Target, a toll/interleukin-1 receptor domain-containing protein from the Terrabacteria group: MSPPPKPPDIVEKDFRYDVYISYVDEEPDATWVWDTLLPRLEQAGLRIAVSGDVETPGVARLINIEDGIAQSKRTIVVLSEAYLADNVTEFENVLVQTMGIQEGSYRLLPIKFTPIDPNRLPTRLSMVTTLDLVHPRRAQREFDRLVQALQGPLPRR

Starting design, a 63-residue minibinder: QEADVEVEPDPDRGILEIYLRDNGDVVFSIEVNYDPDDPEYRRKLEEFIEFLRELWERLRRRQ

Co-folded model of the target and the binder:
């Protein structure tokens, strides 16, 4: 006999934002986030917060990563070689923060939009599944899957 | 008092779901690549699981 399902997750109604986006404020990542990722998420009606110190109307800025993750239903990490060059510790911090939240399952959504040389990635991080937005012919479908994941309830076990 | 680790492959999606349980409750889960044909796959997976256990152990000590 399987254990009973957990009750419906009221935590989704407590989140201030639907998604917090952790990215590095360097090129090409910054341009891609602001010109491609954010407009698509805004078009879907999502409440968005971002890391970093840039003001943009309609997007919340949460400089403190712990607060951004805690206030958001899901966290996107935009993985790239630029991100990993200076931010491996930050990705580990994102993992720790998602573990520290009582309802942390499936809250982390790593994505990539440029190829990452596997030899430059620490072995333990190479296992993480990323939503692959690199391939232009598949990018629209993968964006649709990303939006669906962000709009849906957190998975329950 | 080590967290239990469960793995659940979903080969149709090419992923492996990892669940960390503490005292029967799922405290964390994450999707990783399911690539059993990679000759380094088992080593990478074991390193990743140990990494997750270390992170959880640190967090638990703060509580």

The site comprised the target's helical stretches around Glu92 and Arg124, the loop from Met99 to Tyr106, and Val128 and Thr129. The binder's third strand paired with the backbone of Met127 and Thr129, while its helix lay across Leu95, Met99 and Met127. Throughout, residues numbered above 63 are the target's and the rest are the binder's. All structures were predicted, and each substitution's effect was deduced from a model's score for the interface, not measured.

The first variant had leucine in place of Glu8, glycine in place of Ser29, proline in place of Asn33 and valine in place of Leu45. It was inferior by the score, with no reliable pose. Asn33 had paired with the backbone of Met127, and proline lacks an amide hydrogen, making it a plausible but unproven cause.

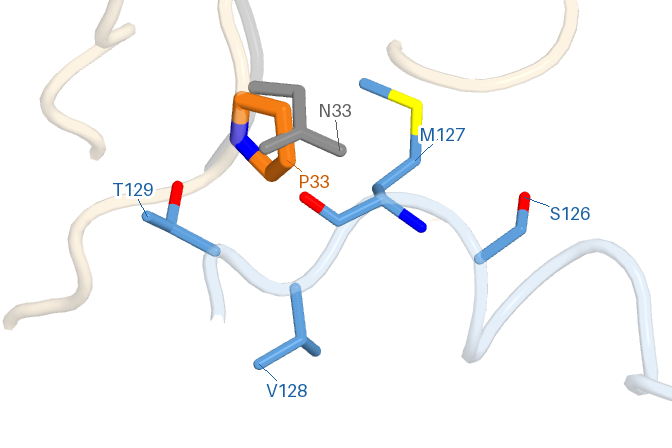
Proline in place of Asn33, laid onto the earlier pose near Met127 and Thr129, with the old side chain gray, the new one orange and target residues blue. Each close-up shows one of several predicted models, with close polar atoms joined by dashes; the text counts only contacts that most of the models share.

Alanine in place of Ile15, threonine in place of Tyr19, methionine in place of Arg21 and leucine in place of Phe51 together scored level with the incumbent, the best design so far. Leucine kept the ring's contacts with Glu92 and Arg124 but no longer reached Leu95 or Leu125. The other three positions had contributed little contact.

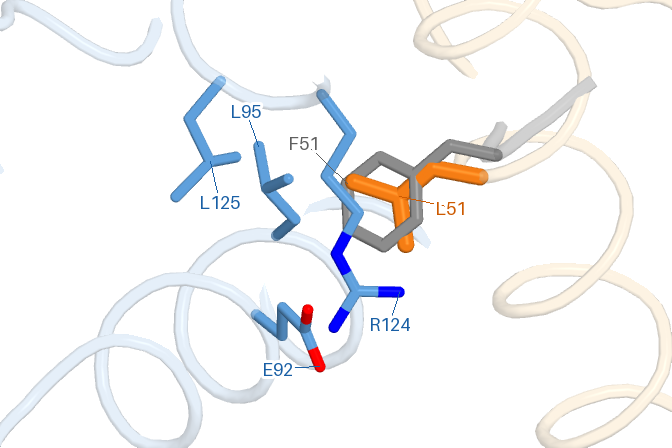
Leucine in place of Phe51, with Glu92, Leu95, Arg124 and Leu125.

With phenylalanine in place of Leu59, the expected binding was about the same. The ring added Val96 to leucine's contacts with Met99 and Gly100, so extra bulk seemed tolerated at this end of the helix without being rewarded.

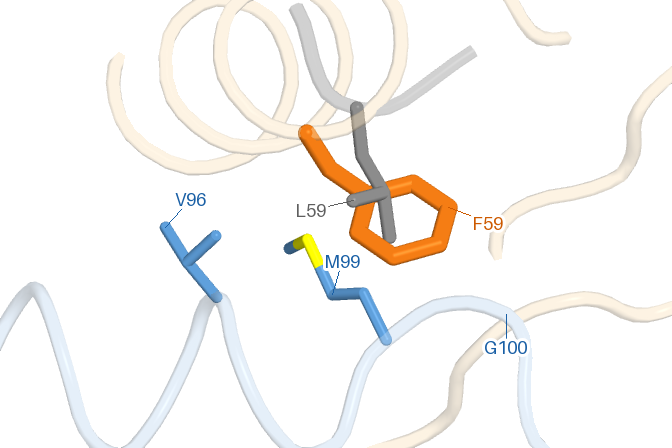
Phenylalanine in place of Leu59, with Val96, Met99 and Gly100.

Tyrosine in place of Arg43, combined with leucine in place of Phe51, was also on a par by the score. Tyr43 rested against Thr123, which arginine had only grazed, and Leu51 again gave up Leu95 and Leu125. A new salt bridge between Glu54 and Arg124 may have offset some of that loss.

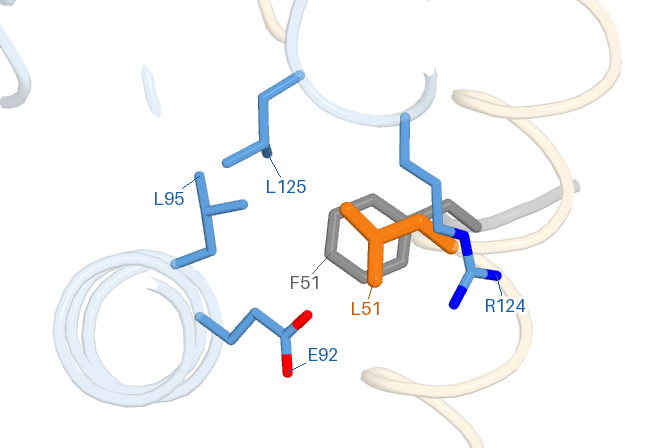
Leucine in place of Phe51, beside Glu92, Leu95, Arg124 and Leu125.

A variant with glutamine in place of Glu8, isoleucine in place of Phe28, threonine in place of Glu31 and phenylalanine in place of Leu55 was expected to be a weaker binder. The model could not place it confidently. Phe28 and Leu55 had both touched Met99, and reshaping them together may have spoiled that hydrophobic fit.

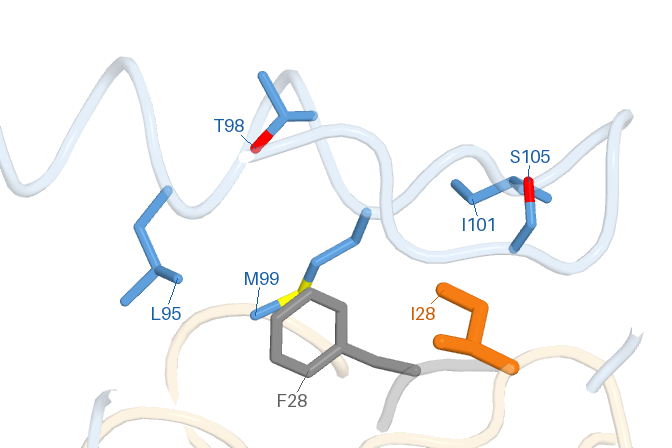
Isoleucine in place of Phe28, with Leu95, Thr98 and Met99.

Phenylalanine in place of Glu17, serine in place of Tyr19, lysine in place of Asn33 and phenylalanine in place of Glu47 left the score essentially unchanged. The new rings met Arg157 and Thr123, respectively. Lys33 lost asparagine's hydrogen bonds to Thr129 but gained one to the backbone of Ser126 and kept the pairing with Met127, suggesting that the main chain mattered most here.

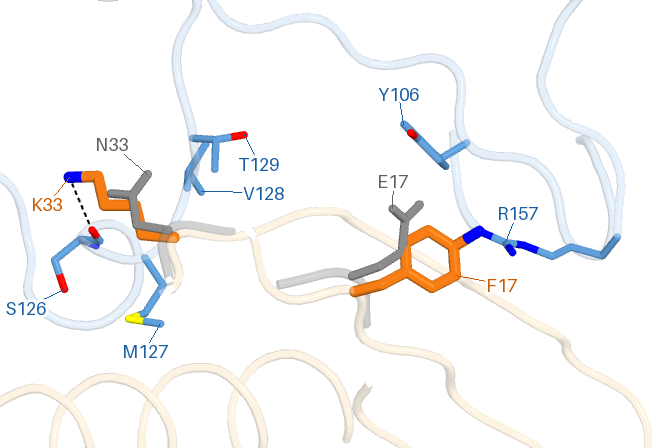
Lysine in place of Asn33 and phenylalanine in place of Glu17, with Ser126, Met127, Thr129 and Arg157.

Tryptophan in place of Phe51 was superior by the score and became the incumbent. The indole lay against Glu92, Leu95 and Arg124 as phenylalanine had, lost Leu125, and added a hydrogen bond to Glu92. Its ring NH can donate a bond that neither phenylalanine nor leucine can, which probably suited this mix of charged and nonpolar surface.

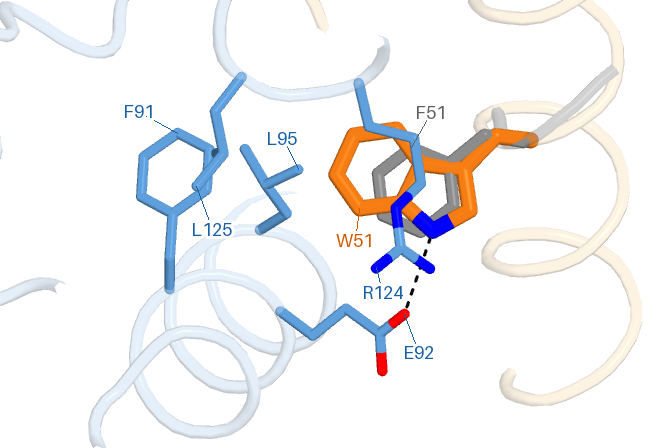
Tryptophan in place of Phe51, with Glu92, Leu95, Arg124 and Leu125.

Tyrosine in place of Phe48 was expected to be a weaker binder than the new incumbent. The ring still touched Arg124 and Met127 but lost Val128. The added hydroxyl made no hydrogen bond to the target and may have been awkward to fit into this largely nonpolar spot.

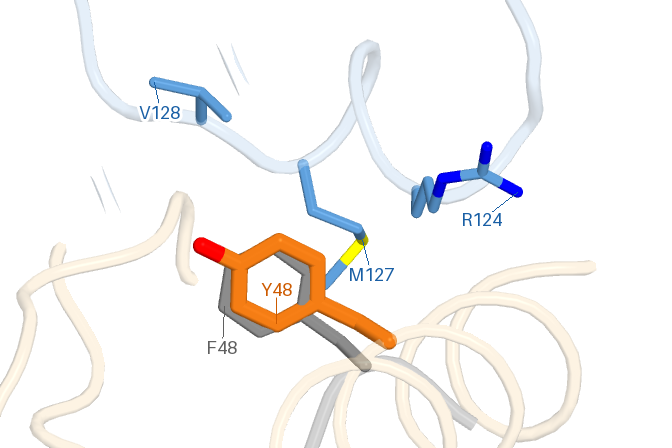
Tyrosine in place of Phe48, with Arg124, Met127 and Val128.

Glutamate in place of Tyr19 with arginine in place of Glu47 came out inferior by the score. Position 19 lost its contact with Arg157, and the salt bridge from Glu8 to that arginine disappeared too. Arg47 did reach Thr123, though a positive charge so near Arg124 may have been unfavorable.

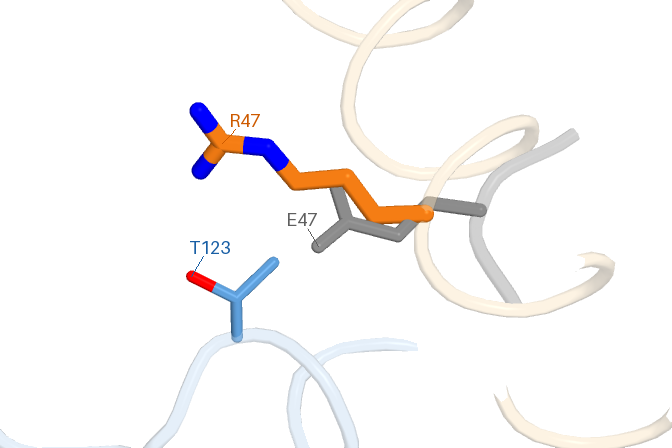
Arginine in place of Glu47, with Thr123.

Isoleucine in place of Val32 made no appreciable difference to the score, so valine stayed. Both of these strand-friendly, branched residues touched Met127 and hydrogen-bonded through the backbone to Thr129.

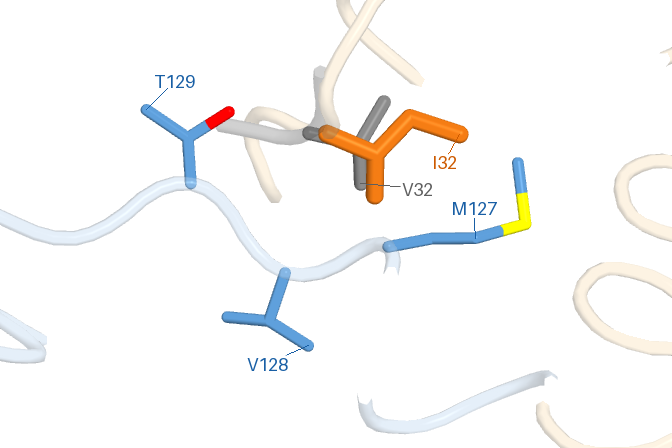
Isoleucine in place of Val32, with Met127, Val128 and Thr129.

The variant carrying tryptophan in place of Phe48 and histidine in place of Arg58 was expected to be a much weaker binder. Trp48 gained a hydrogen bond to the backbone of Arg124 but, like tyrosine, lost Val128, hinting that larger rings sat poorly there. His58 also gave up arginine's slight contact with Glu92, so the cause was not isolated.

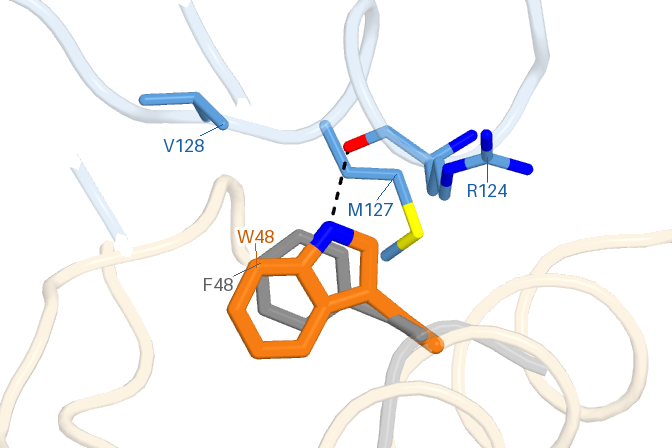
Tryptophan in place of Phe48, with Arg124, Met127 and Val128.

Arginine in place of Glu17, methionine in place of Phe28, leucine in place of Glu31 and valine in place of Leu52 were jointly inferior by the score. In the incumbent, both glutamates formed salt bridges with Arg107, which neither replacement could do. Met28 only brushed the target where phenylalanine had covered Leu95, Thr98 and Met99, Val52 lost Met99, and the pose shifted.

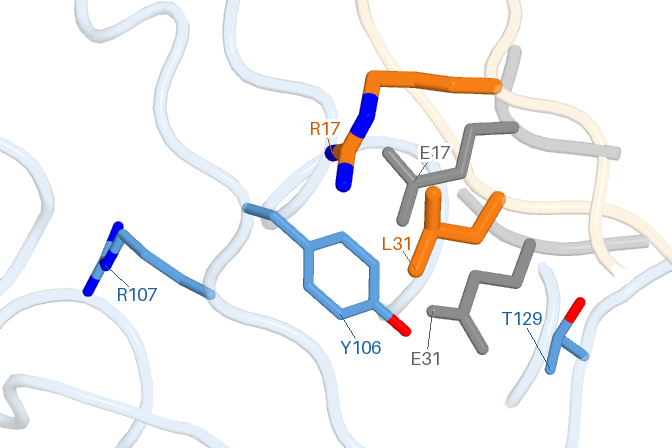
Leucine in place of Glu31 and arginine in place of Glu17, with Tyr106, Arg107 and Thr129.

Leucine in place of Ile15, glycine in place of Asp25, leucine in place of Phe48 and tyrosine in place of Arg58 gave a variant far inferior by the score. Its placement was uncertain. Of the four original residues, only Phe48 had made substantial contact, so losing its ring was the likeliest explanation.

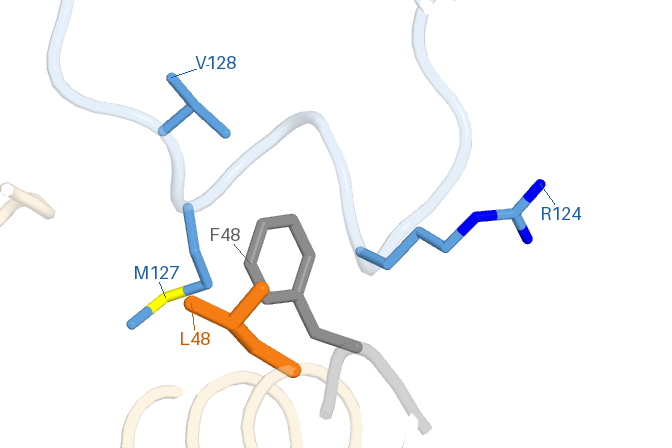
Leucine in place of Phe48, with Arg124, Met127 and Val128.

With glutamine in place of Glu17 and tryptophan in place of Val32, a much weaker binder was expected. No dependable pose emerged. Glutamine removed the charge that had paired with Arg107, and an indole may have been too bulky for valine's space beside Met127.

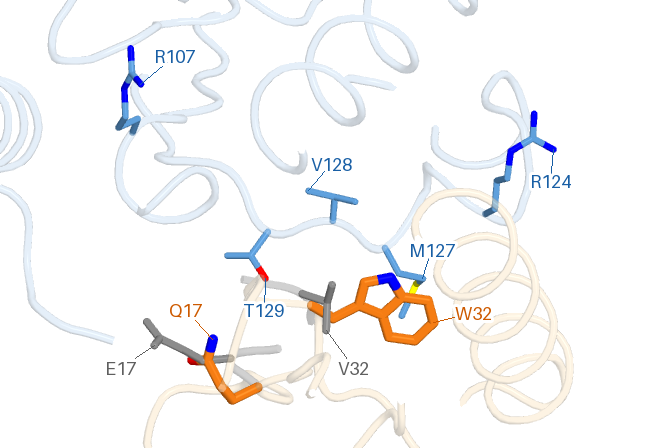
Tryptophan in place of Val32 and glutamine in place of Glu17, with Arg107, Met127 and Thr129.

Asparagine in place of Phe28 plus proline in place of Trp51 was markedly inferior by the score. This variant also lacked a reliable pose. It removed two aromatic residues that had touched Leu95, along with the indole's bond to Glu92, and proline probably disrupted the binder's helix.

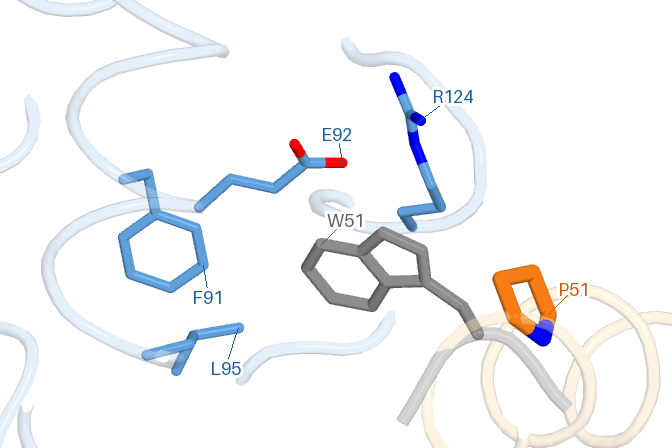
Proline in place of Trp51, laid onto the earlier pose near Glu92, Leu95 and Arg124.

Isoleucine in place of Val32 together with tyrosine in place of Leu59 was expected to be a stronger binder, and both were carried forward. Each kept its predecessor's contacts, with Tyr59 lying on Val96, Met99 and Gly100. Elsewhere, Val27 gained a backbone hydrogen bond with Gly100, and Tyr19 bonded to Tyr106. Since Ile32 alone had been neutral, the gain presumably came from tyrosine or from the combination.

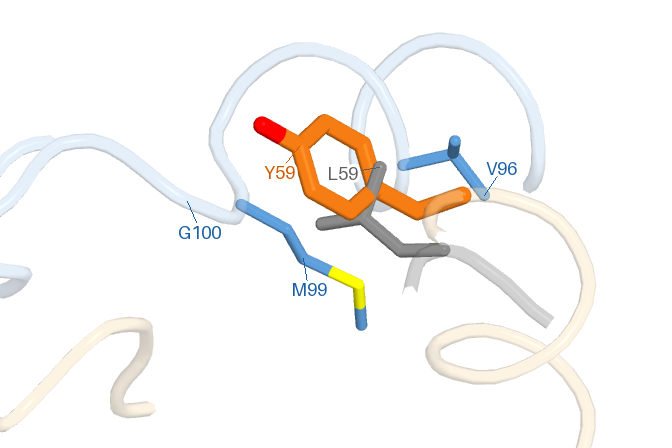
Tyrosine in place of Leu59, with Val96, Met99 and Gly100.

A variant with isoleucine in place of Glu8, valine in place of Ser29, phenylalanine in place of Tyr41 and tyrosine in place of Trp56 was superior by the score and took over as incumbent. Val29 traded serine's hydrogen bond to Ser105 for contact with Tyr106, and valine's preference for strands may have helped. Phe41 stayed on Met127. However, Ile8 lost the salt bridge to Arg157 and Tyr56 only skimmed Met99, so the contacts did not fully explain the gain.

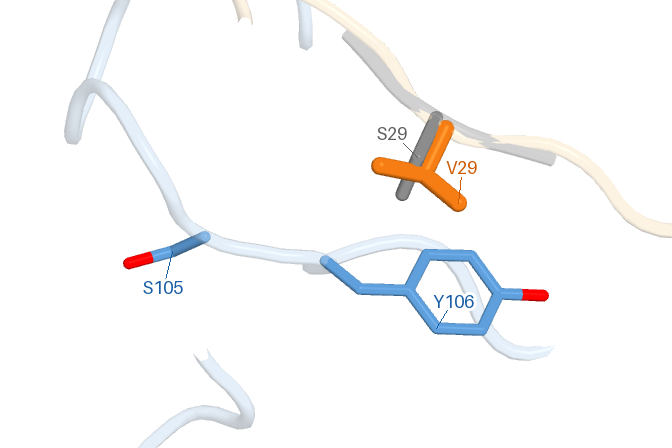
Valine in place of Ser29, with Ser105 and Tyr106.

Tryptophan in place of Phe28 was expected to be a much weaker binder than that incumbent. The larger ring kept Met99 but moved from Leu95 to Val96. The backbone bonds from Val26 to Gly104 and from Val27 to Gly100 gave way to new ones with Ile101 and Met99, suggesting that the indole forced a less favorable pairing between strand and loop.

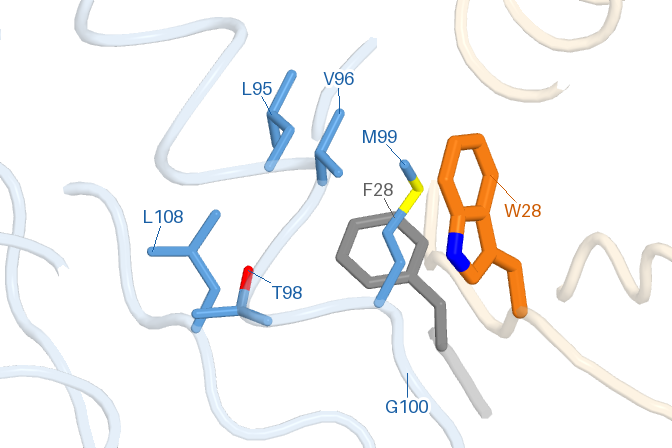
Tryptophan in place of Phe28, with Leu95, Val96, Met99 and Gly100.

The best design overall carried Ile8, Val29, Ile32, Phe41, Trp51, Tyr56 and Tyr59. It was far superior to the start by the score, with a confidently predicted interface.

Final design: QEADVEVIPDPDRGILEIYLRDNGDVVFVIEINYDPDDPEFRRKLEEFIEWLRELYERYRRRQ

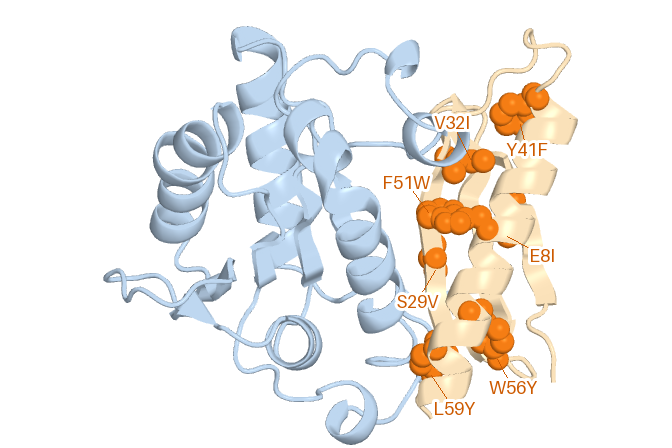
The final complex, with the target pale blue, the binder pale orange and side chains that differ from the start as orange spheres.

For this target, the predictions favored a binder strand that paired with Gly100 and Gly104 at one end and Met127 and Thr129 at the other, backed by a helix rich in aromatic residues. They preferred phenylalanine at position 28, against Leu95 and Met99, and at 48, against Arg124, Met127 and Val128. Position 51 did best with tryptophan, which could both cover Leu95 and donate a hydrogen bond to Glu92. Valine or isoleucine suited position 32, while tyrosine at 59 and valine at 29 had support only in combination with other substitutions. The predictions argued most directly against tryptophan at 28 and tyrosine at 48. Less certainly, they disfavored other replacements of those two phenylalanines, a bulky residue at 32, and proline in the pairing strand or the helix.